# Side-chain changes in a miniprotein designed against rubrerythrin

A lone tryptophan marked the site examined here, a patch of helices and loops on rubrerythrin from candidate division MSBL1. A 68-residue binder was altered in successive trials, each made on the best design so far, called the incumbent. Every structure and outcome was computed, and nothing was measured.

Target sequence: MNKEESESVDELVRAAFEDEALAYMRYMGFSKQAEDDGYPGIAKVFRTAAKAEKVHALNQLAALGWVPPTEDNLEEAVKGETDECTAFYPKFIETAREEKRTEVVQSCKWVKEVEETHKKMFEDSLEKIRSEEDVEEKEYYVCMNCGYPEPGAPPKSCPVCNAPKSVFEKVE

Starting binder: QILDEDELRAEALRIFAAGGDPSAVPRLFRQGQRSFIALNPELDDEEVPKSGALKRISEIINEAAAAQ

This is the structural model for those sequences.
């Protein structure tokens, strides 16, 4: 076993993780386009490749040691959502307004509201796990236009973007 | 942009003719909102109604029905 592996291998695993994770999302998008174009067989090929990329990315994530115990992951998730809600998206919105990019501003406002919801969900979960409890297992539905998650049943319309009830998908 | 409008119109009418609801397709809903914003450039982000996508899609359908 040669010693050069510890730093250069870790850098390669990180690069591979990032590439595989990006490819996963790209292939899911390509699959959706193929469905829209009338090629369900090709769409399935893309989903099949995407599933393989997901397996690779998850194995690389584990190999990097980036999946600690659940409480640590919840702390990281709260921090990440907080940074996005309080720093990244407000600055993005401000810049988009200055450039009069109204569609971008609206899209960013949707994402920011959804991230605030994520933050709340993770904070509640963090409080529970610190008391050595789990959260109640609920059904969740996600708005496929903006990402808003609704516990229980889909609402008549999305409170964030106003998309109709039928745009919601159940989280399995 | 012009291609997005043609696609939105064609797909919305196809789904409607098949008895479906075009606003229930997330891509079309988002395209409808973009179309509404583009057609109302004087509105800033706080003035754009949440119902903009639904209004635009309904308008497309109603225009096609009136042309029958």
């Amino acid at each position: 076993m040669n010693k050069e592996e510890s730093e250069s291998v870790d850098e390669l695993v990180r690069a591979a993780f990032e590439d595989e994770a990006l490819a996963y999302m790209r292939y899911m998008g390509f699959s959706k386009q193929a469905e829209d174009d009338g090629y369900p067989g090709i769409a399935k090929v893309f989903r099949t490749a995407a599933k393989a990329e997901k397996v690779h990315a998850l194995n690389q994530l584990a190999a990097l040691g980036w999946v600690p115990p659940t409480e640590d992951n919840l702390e990281e998730a709260v921090k990440g959502e907080t940074d996005e809600c309080t720093a990244f998206y407000p600055k993005f919105i401000e810049t988009a307004r200055e450039e009069k990019r109204t569609e971008v501003v609206q899209s960013c406002k949707w994402v920011k509201e959804v991230e605030e919801t994520h933050k709340k969900m993770f904070e509640d979960s963090l409080e529970k796990i610190r008391s050595e409890e789990d959260v109640e297992e609920k059904e969740y539905y996600v708005c496929m236009n903006c990402g808003y998650p609704e516990p229980g049943a889909p609402p008549k319309s999305c409170p964030v973007c106003n998309a109709p009830k039928s745009v919601f998908e159940k989280v399995e | 942009q012009i291609l997005d409008e043609d696609e939105l119109r064609a797909e919305a009418l196809r789904i409607f003719a098949a008895g479906g609801d075009p606003s229930a397709v997330p891509r079309l809903f988002r395209q409808g909102q973009r179309s509404f914003i583009a057609l109302n450039p004087e509105l800033d982000d706080e003035e754009v109604p949440k119902s903009g996508a639904l209004k635009r899609i309904s308008e497309i359908i109603n225009e096609a029905a009136a042309a029958q």

## Trial 1. Asp44 to Ile and Ser51 to Asn

Binder Asp44 lay in a loop and Ser51 in helix 3, with no assignable contacts because the starting design could not be placed reliably on the target. In our computational screen, the pair was predicted to leave binding about unchanged. The variant's placement was equally uncertain, and the starting design remained the incumbent.

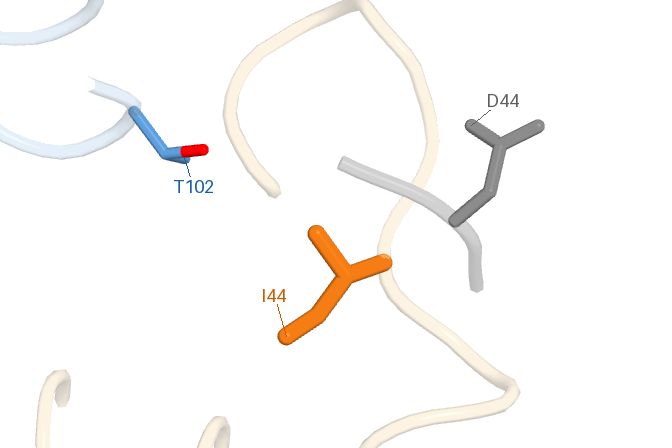
Asp44 to Ile near target Thr102, old binder overlaid on the new pose, with the old side chain gray, the new orange and the target blue. These views use one predicted model apiece and draw its polar contacts as dashes; the text counts only contacts that most of the models share.

## Trial 2. Leu54 to Ile

This mutation moved the side-chain branch closer to the backbone at Leu54, a helix 4 residue with no known partner. One would expect the variant to bind more weakly than the incumbent, and it was dropped. Isoleucine generally suits helices less well than leucine, but there was no dependable pose to explain the result.

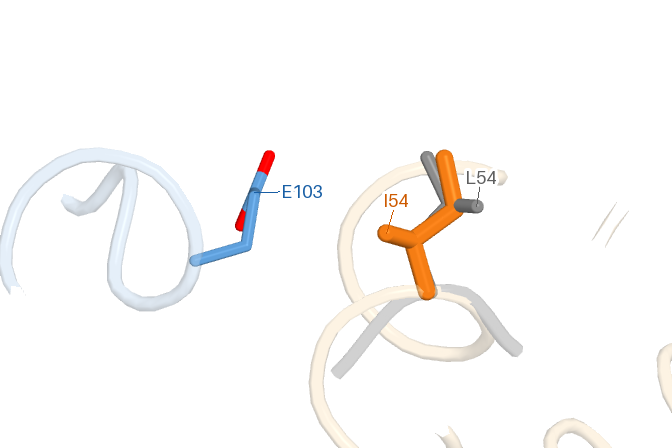
Leu54 to Ile near target Glu103, old binder overlaid on the new pose.

## Trial 3. Ala24 to Ile

Ala24, in binder helix 2 and also without assigned contacts, received a bulkier side chain. Predicted binding was worse than the incumbent's. The complex remained ill-defined, leaving the cause unknown, and alanine stayed.

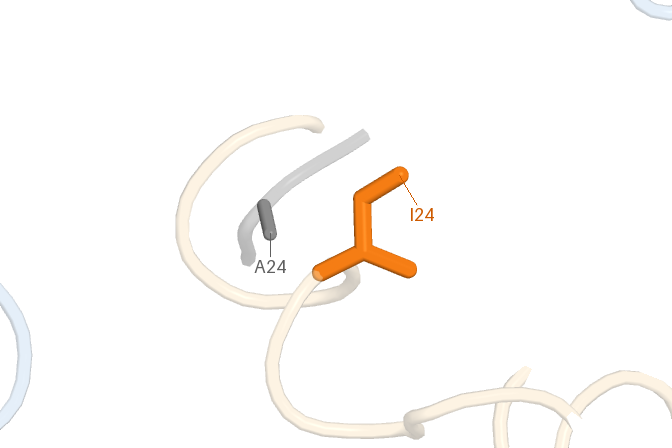
Ala24 to Ile, old binder overlaid on the new pose, with no target residue close enough to draw.

## Trial 4. Asn62 to Gln

Asn62, in helix 4 and with no established partner, was lengthened by one methylene. The mutation was predicted to strengthen binding, and the variant became the incumbent. A credible pose emerged, with Gln62 resting against Pro164 in a target loop. The added reach may have helped it meet the proline ring.

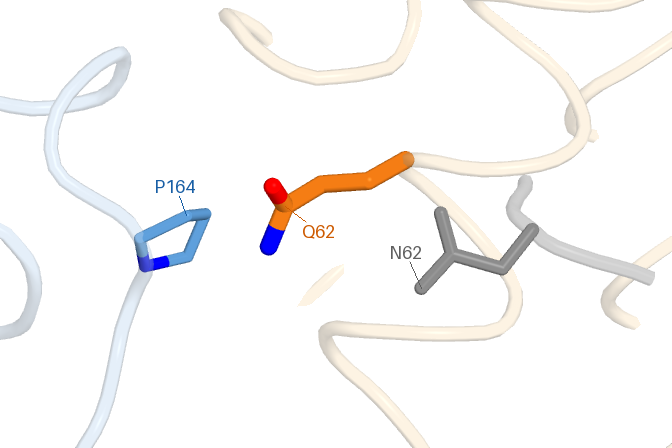
Asn62 to Gln beside target Pro164, old binder overlaid on the new pose.

## Trial 5. Ser58 to Leu

Ser58, one turn from Gln62 in helix 4, also lay against target Pro164. One would expect the leucine variant to bind far more weakly, and it was rejected. The pose became unreliable, perhaps because the space beside this target loop admitted only a small side chain.

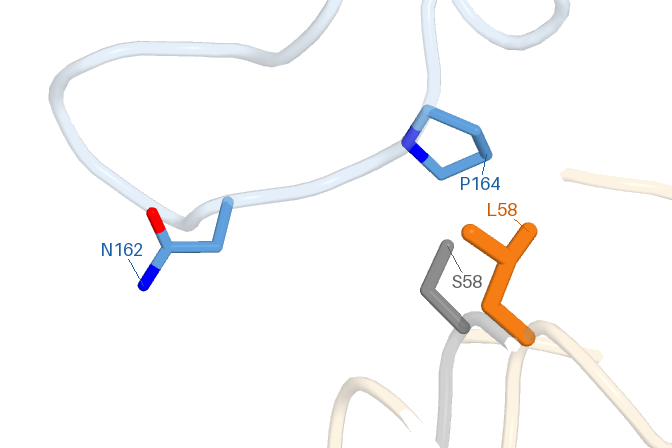
Ser58 to Leu with target Asn162 and Pro164.

## Trial 6. Ser23 to Asp and Val48 to Ala

Ser23 in helix 2 grazed target Pro164, Ser166 and Val167, while Val48 in helix 3 brushed target Thr102 and Gln106. Modelled binding of the double mutant was far worse than the incumbent's. No firm pose survived, and this trial could not separate the added charge from the lost bulk. Both mutations were discarded.

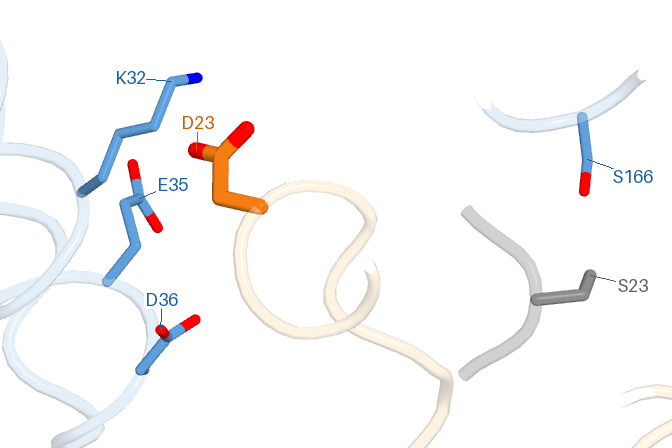
Ser23 to Asp, overlaid on the earlier pose, with target Lys32, Glu35, Asp36 and Ser166.

## Trial 7. Leu54 to Ser and Ser58 to Tyr

In helix 4, Leu54 leaned on target Asn162 and Ser58 on target Pro164. Together the mutations were predicted to weaken binding greatly, and neither was kept. The binder lost its defined placement. Tyrosine may have crowded position 58, as suspected for leucine, but removing the hydrophobic Leu54 could also have mattered.

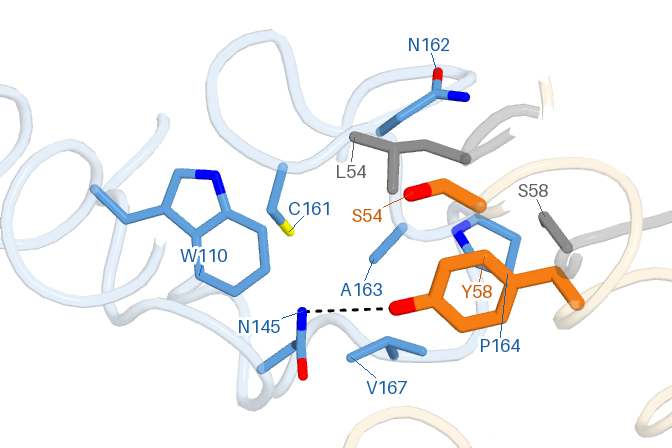
Leu54 to Ser and Ser58 to Tyr near target Trp110, Asn162 and Pro164.

## Trial 8. Arg34 to Pro and Val48 to Ile

Arg34 in helix 2 lay along target Glu103 and formed a salt bridge with it; Val48 only skimmed target Thr102 and Gln106. One would expect much weaker binding from this variant, which was set aside. Its pose was uncertain. Proline cannot form that bridge and tends to disrupt helices, making it a plausible cause, though it was not tested alone.

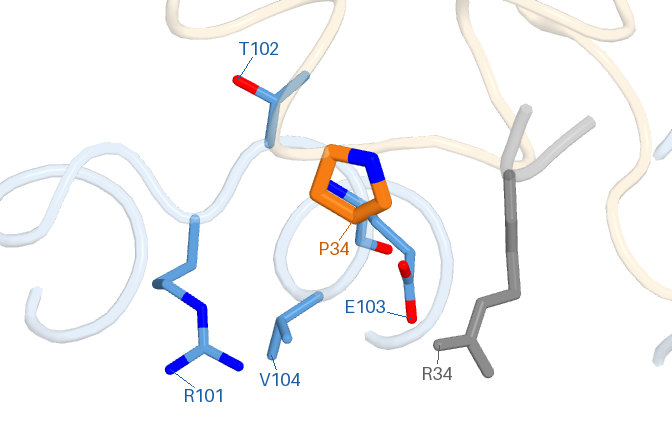
Arg34 to Pro, overlaid on the earlier pose, with target Arg101, Thr102, Glu103 and Val104.

## Trial 9. Val48 to Ala

Val48, with its marginal contacts to target Thr102 and Gln106, was now shortened on its own. Computed binding was far worse than the incumbent's, and valine was retained. The pose was again lost, so this mutation could have accounted for trial 6. Such light contacts hardly explained the effect; valine may instead have supported the binder's own fold.

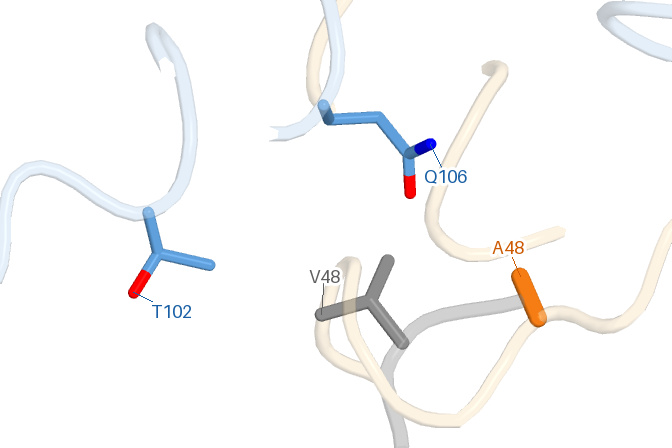
Val48 to Ala, overlaid on the earlier pose, with target Thr102 and Gln106.

## Trial 10. Ile37 to Asn

Ile37 in helix 2 sat against target Thr102 and Glu103. Our screen predicted that asparagine would weaken binding sharply, and the incumbent stood. No trustworthy pose remained. Isoleucine probably covered the nonpolar parts of those target side chains, a role for which a polar amide is poorly suited.

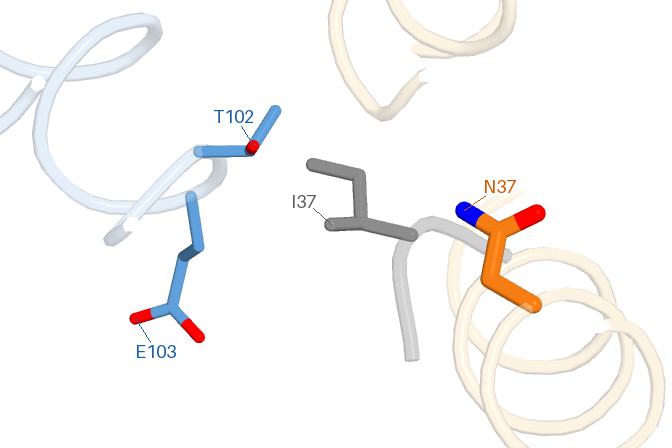
Ile37 to Asn, overlaid on the earlier pose, with target Thr102 and Glu103.

## Trial 11. Ser23 to Glu and Arg27 to Glu

In helix 2, Ser23 lightly met target Pro164, Ser166 and Val167, and Arg27 formed a salt bridge with target Asp36. One would expect the doubly acidic variant to bind more weakly, and it was not adopted. It could not be placed with confidence. The charge reversal ruled out the Asp36 bridge, but its effect was inseparable from that of Glu23.

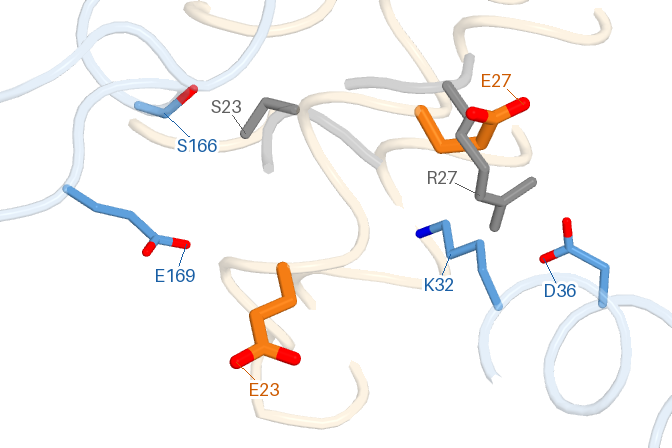
Ser23 to Glu and Arg27 to Glu with target Lys32, Asp36, Ser166 and Glu169.

## Trial 12. Arg27 to Ile

Arg27, the partner of target Asp36, was next replaced alone by a hydrophobic residue. Predicted binding fell far below the incumbent's, and arginine remained. The pose dissolved, suggesting that this incumbent relied on the salt bridge or that isoleucine was ill-suited to the charged surroundings.

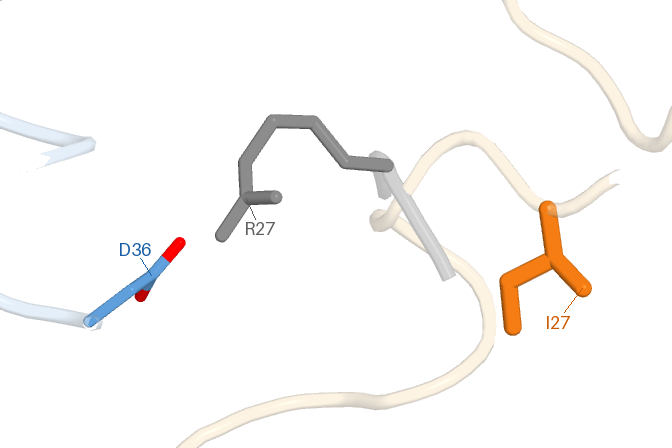
Arg27 to Ile, overlaid on the earlier pose, with target Asp36.

## Trial 13. Gln33 to Met and Glu46 to Asp

Gln33 in helix 2 rested on the target's Trp110, and Glu46 in helix 3 just reached target Lys109. The pair was predicted to strengthen binding greatly and gave a new incumbent.

Met33 contacted both Trp110 and Gln106 of the target, Asp46 formed a salt bridge with Lys109, and binder Arg30 came to lie against target Asn145. A flexible, nonpolar methionine suits an indole ring, and the shorter acid may have presented its charge better to the lysine. Either or both could have produced the gain.

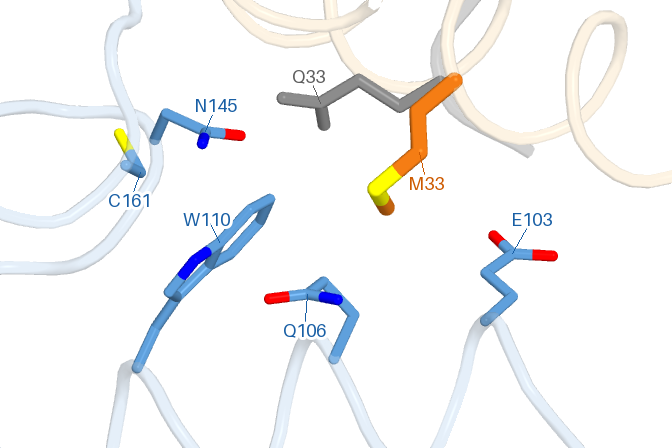
Gln33 to Met among target Glu103, Gln106, Trp110, Asn145 and Cys161.

## Trial 14. Asp44 to Ser and Asp45 to Glu

Loop residue Asp44 grazed target Thr102. Asp45 in helix 3 formed salt bridges with target Arg97 and Lys109, packed against Arg97 and Val105, and made a backbone hydrogen bond to Gln106. One would expect this variant to bind more weakly, and it was rejected.

Ser44 had no persistent contact. Glu45 kept the packing and the Arg97 bridge but lost the Lys109 bridge and the hydrogen bond. The longer acid may have fitted less well, although Ser44 could have contributed.

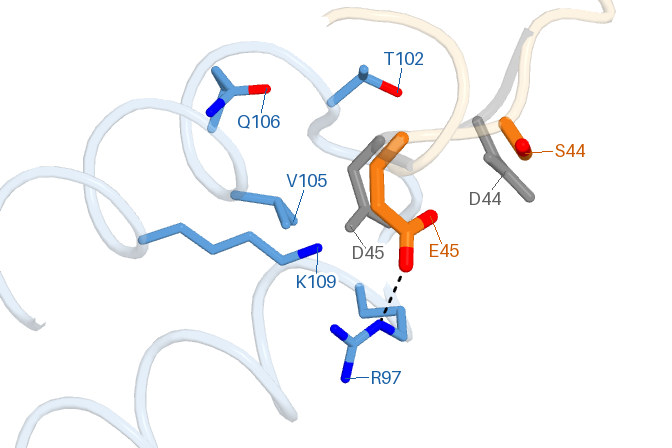
Asp44 to Ser and Asp45 to Glu with target Arg97, Thr102, Val105, Gln106 and Lys109.

## Trial 15. Arg27 to Glu and Pro49 to Asp

Arg27 still paired with target Asp36, and Pro49 in helix 3 made only slight contact with target Gln106. Modelled binding after both mutations was better than the incumbent's, and the variant replaced it.

Glu27 had no stable partner, but Asp49 formed another salt bridge with target Lys109, and binder Asp21 gained one with target Lys32. These may have offset the lost Asp36 bridge. Arg27 was thus dispensable in this background, though Glu27 itself was not shown to help.

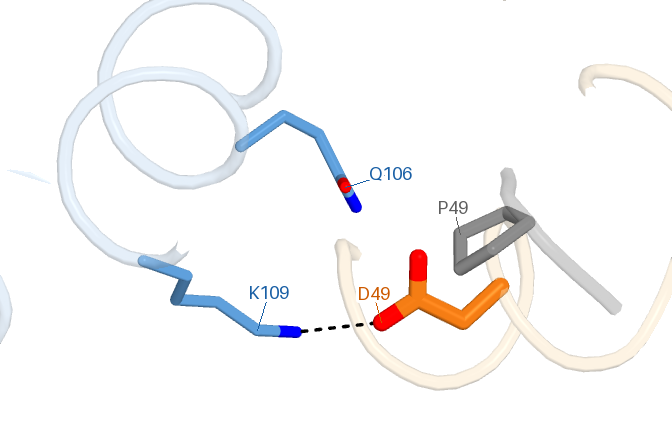
Pro49 to Asp with target Gln106 and Lys109.

## Trial 16. Asp45 to Glu and Ile61 to Phe

Asp45 bridged target Arg97 and Lys109, lay against Val105 and Lys109, and made its backbone hydrogen bond to Gln106. Ile61 in helix 4 touched target Pro164. In our screen, the pair was predicted to weaken binding markedly, and neither was carried forward.

Glu45 kept both bridges but again lost the hydrogen bond, while Phe61 stayed on Pro164. Binder Gln62 moved from Pro164 to target Lys156, Arg30 left target Trp110, and Asp49 lost its Lys109 bridge. The larger side chains may have shifted the binder, with their separate shares unresolved.

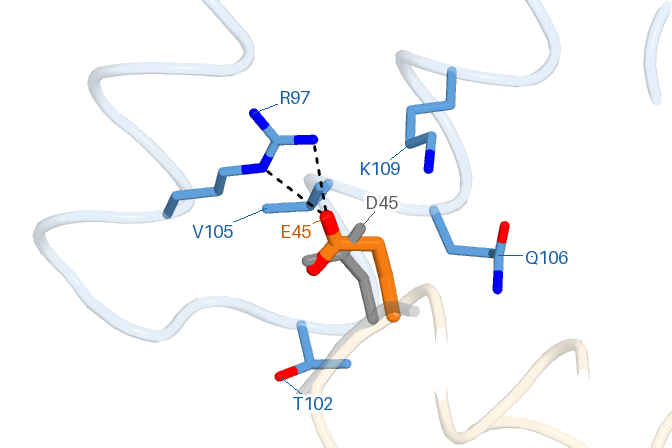
Asp45 to Glu with target Arg97, Thr102, Val105, Gln106 and Lys109.

## Trial 17. Phe29 to Met

Phe29 in helix 2 nestled among target loop residues Asn145, Cys161, Asn162, Ala163 and Pro164. One would expect the methionine variant to bind more weakly, and it was discarded.

Met29 reached only Ala163. Binder Val25 gained contact with target Pro164, and Leu54 with Trp110 and Cys161, but the binder's Asp21, Pro26 and Arg30 lost links to target Lys32, Met144 and Ser107, respectively. A slender chain apparently could not fill the space of the ring.

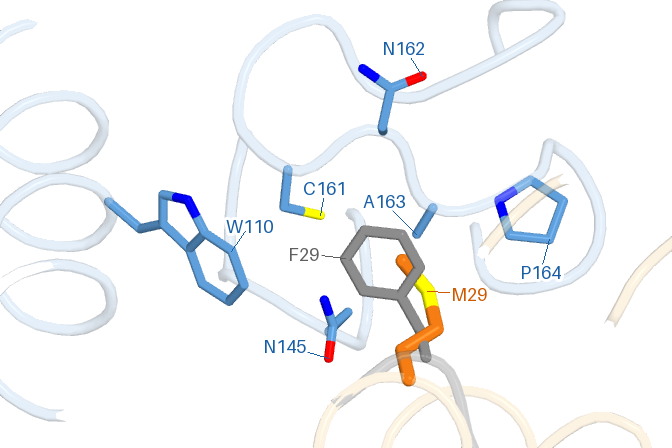
Phe29 to Met with target Trp110, Asn145 and the Cys161 to Pro164 loop.

## Trial 18. Phe29 to Thr

The same phenylalanine, lodged against target Asn145 and the Cys161 to Pro164 loop, was exchanged for a small polar residue. Computed binding was far worse than the incumbent's, and Phe29 stayed. No reliable pose was found. The decline from phenylalanine through methionine to threonine suggested a need for broad nonpolar surface here.

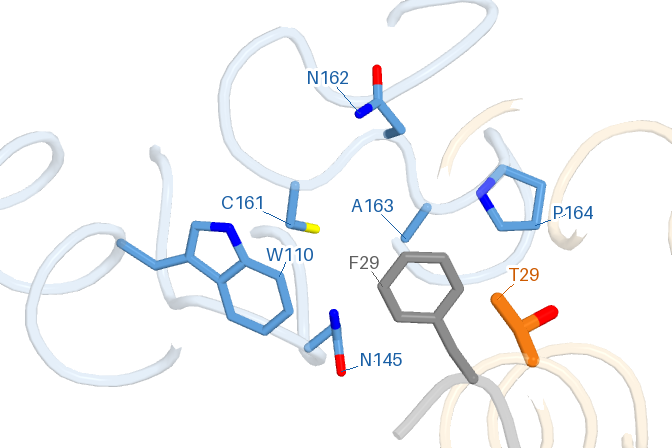
Phe29 to Thr with target Trp110, Asn145 and the Cys161 to Pro164 loop.

## Trial 19. Pro26 to Ala

Pro26 in helix 2 contacted target Met144, Asn145 and Val167. Alanine was predicted to strengthen binding, and the variant became the incumbent.

Ala26 kept all these partners, and binder Pro22 settled against target Val167, Phe168 and Glu169. The Asp21 bridge to target Lys32 was lost, as was the packing of binder Arg30 on Trp110 and Ser58 on Pro164. Removing the proline ring may have let helix 2 seat more favorably.

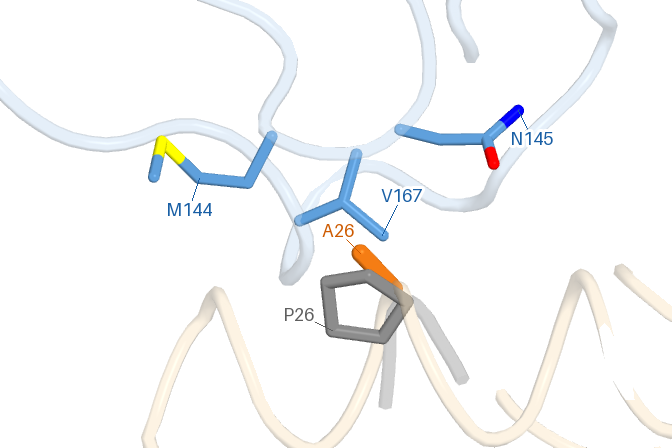
Pro26 to Ala with target Met144, Asn145 and Val167.

## The resulting design and the target's preferences

The best design overall carried Pro26 to Ala, Arg27 to Glu, Gln33 to Met, Glu46 to Asp, Pro49 to Asp and Asn62 to Gln. It had a confidently modelled interface and was predicted to bind far better than the starting design.

Final binder: QILDEDELRAEALRIFAAGGDPSAVAELFRQGMRSFIALNPELDDDEVDKSGALKRISEIIQEAAAAQ

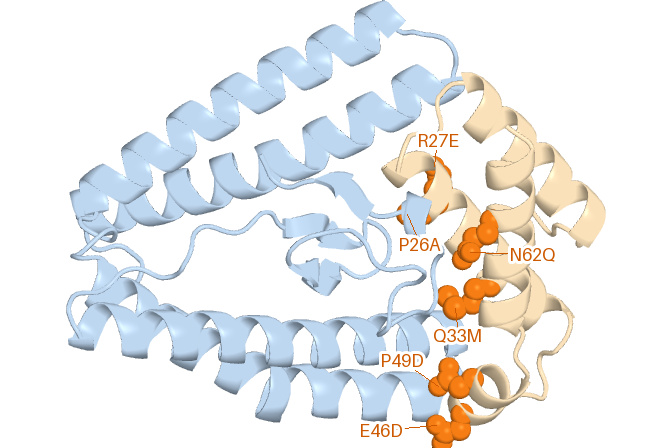
The final complex, with the target pale blue, the binder pale orange and side chains differing from the start as orange spheres.

The predictions favored a largely nonpolar face on binder helix 2: small Ala26 against target Met144 and Val167, aromatic Phe29 against the Cys161 to Pro164 loop, Met33 on Trp110, and Ile37 on Thr102 and Glu103. Alongside these, binder Arg30 hydrogen-bonded to target Ser107 and Asn145, and Arg34 paired with Glu103. Binder Glu27 ended up bridging target Lys32 but lay near the like-charged Asp36, so its value remained uncertain.

On helix 3, the favored designs carried aspartates at 45, 46 and 49 around target Lys109, with Asp45 also engaging Arg97, although none was tested singly. On helix 4, they placed Ile61 and Gln62 on target Pro164 and kept the small Ser58, which hydrogen-bonded to the backbone of target Asn162.

The predictions argued against shrinking binder Phe29 or Val48, enlarging Ser58, or placing asparagine at 37 or isoleucine at 27. Proline at 34, glutamate at 45 and acids at 23 appeared only in disfavored pairs, and so warranted more tentative caution.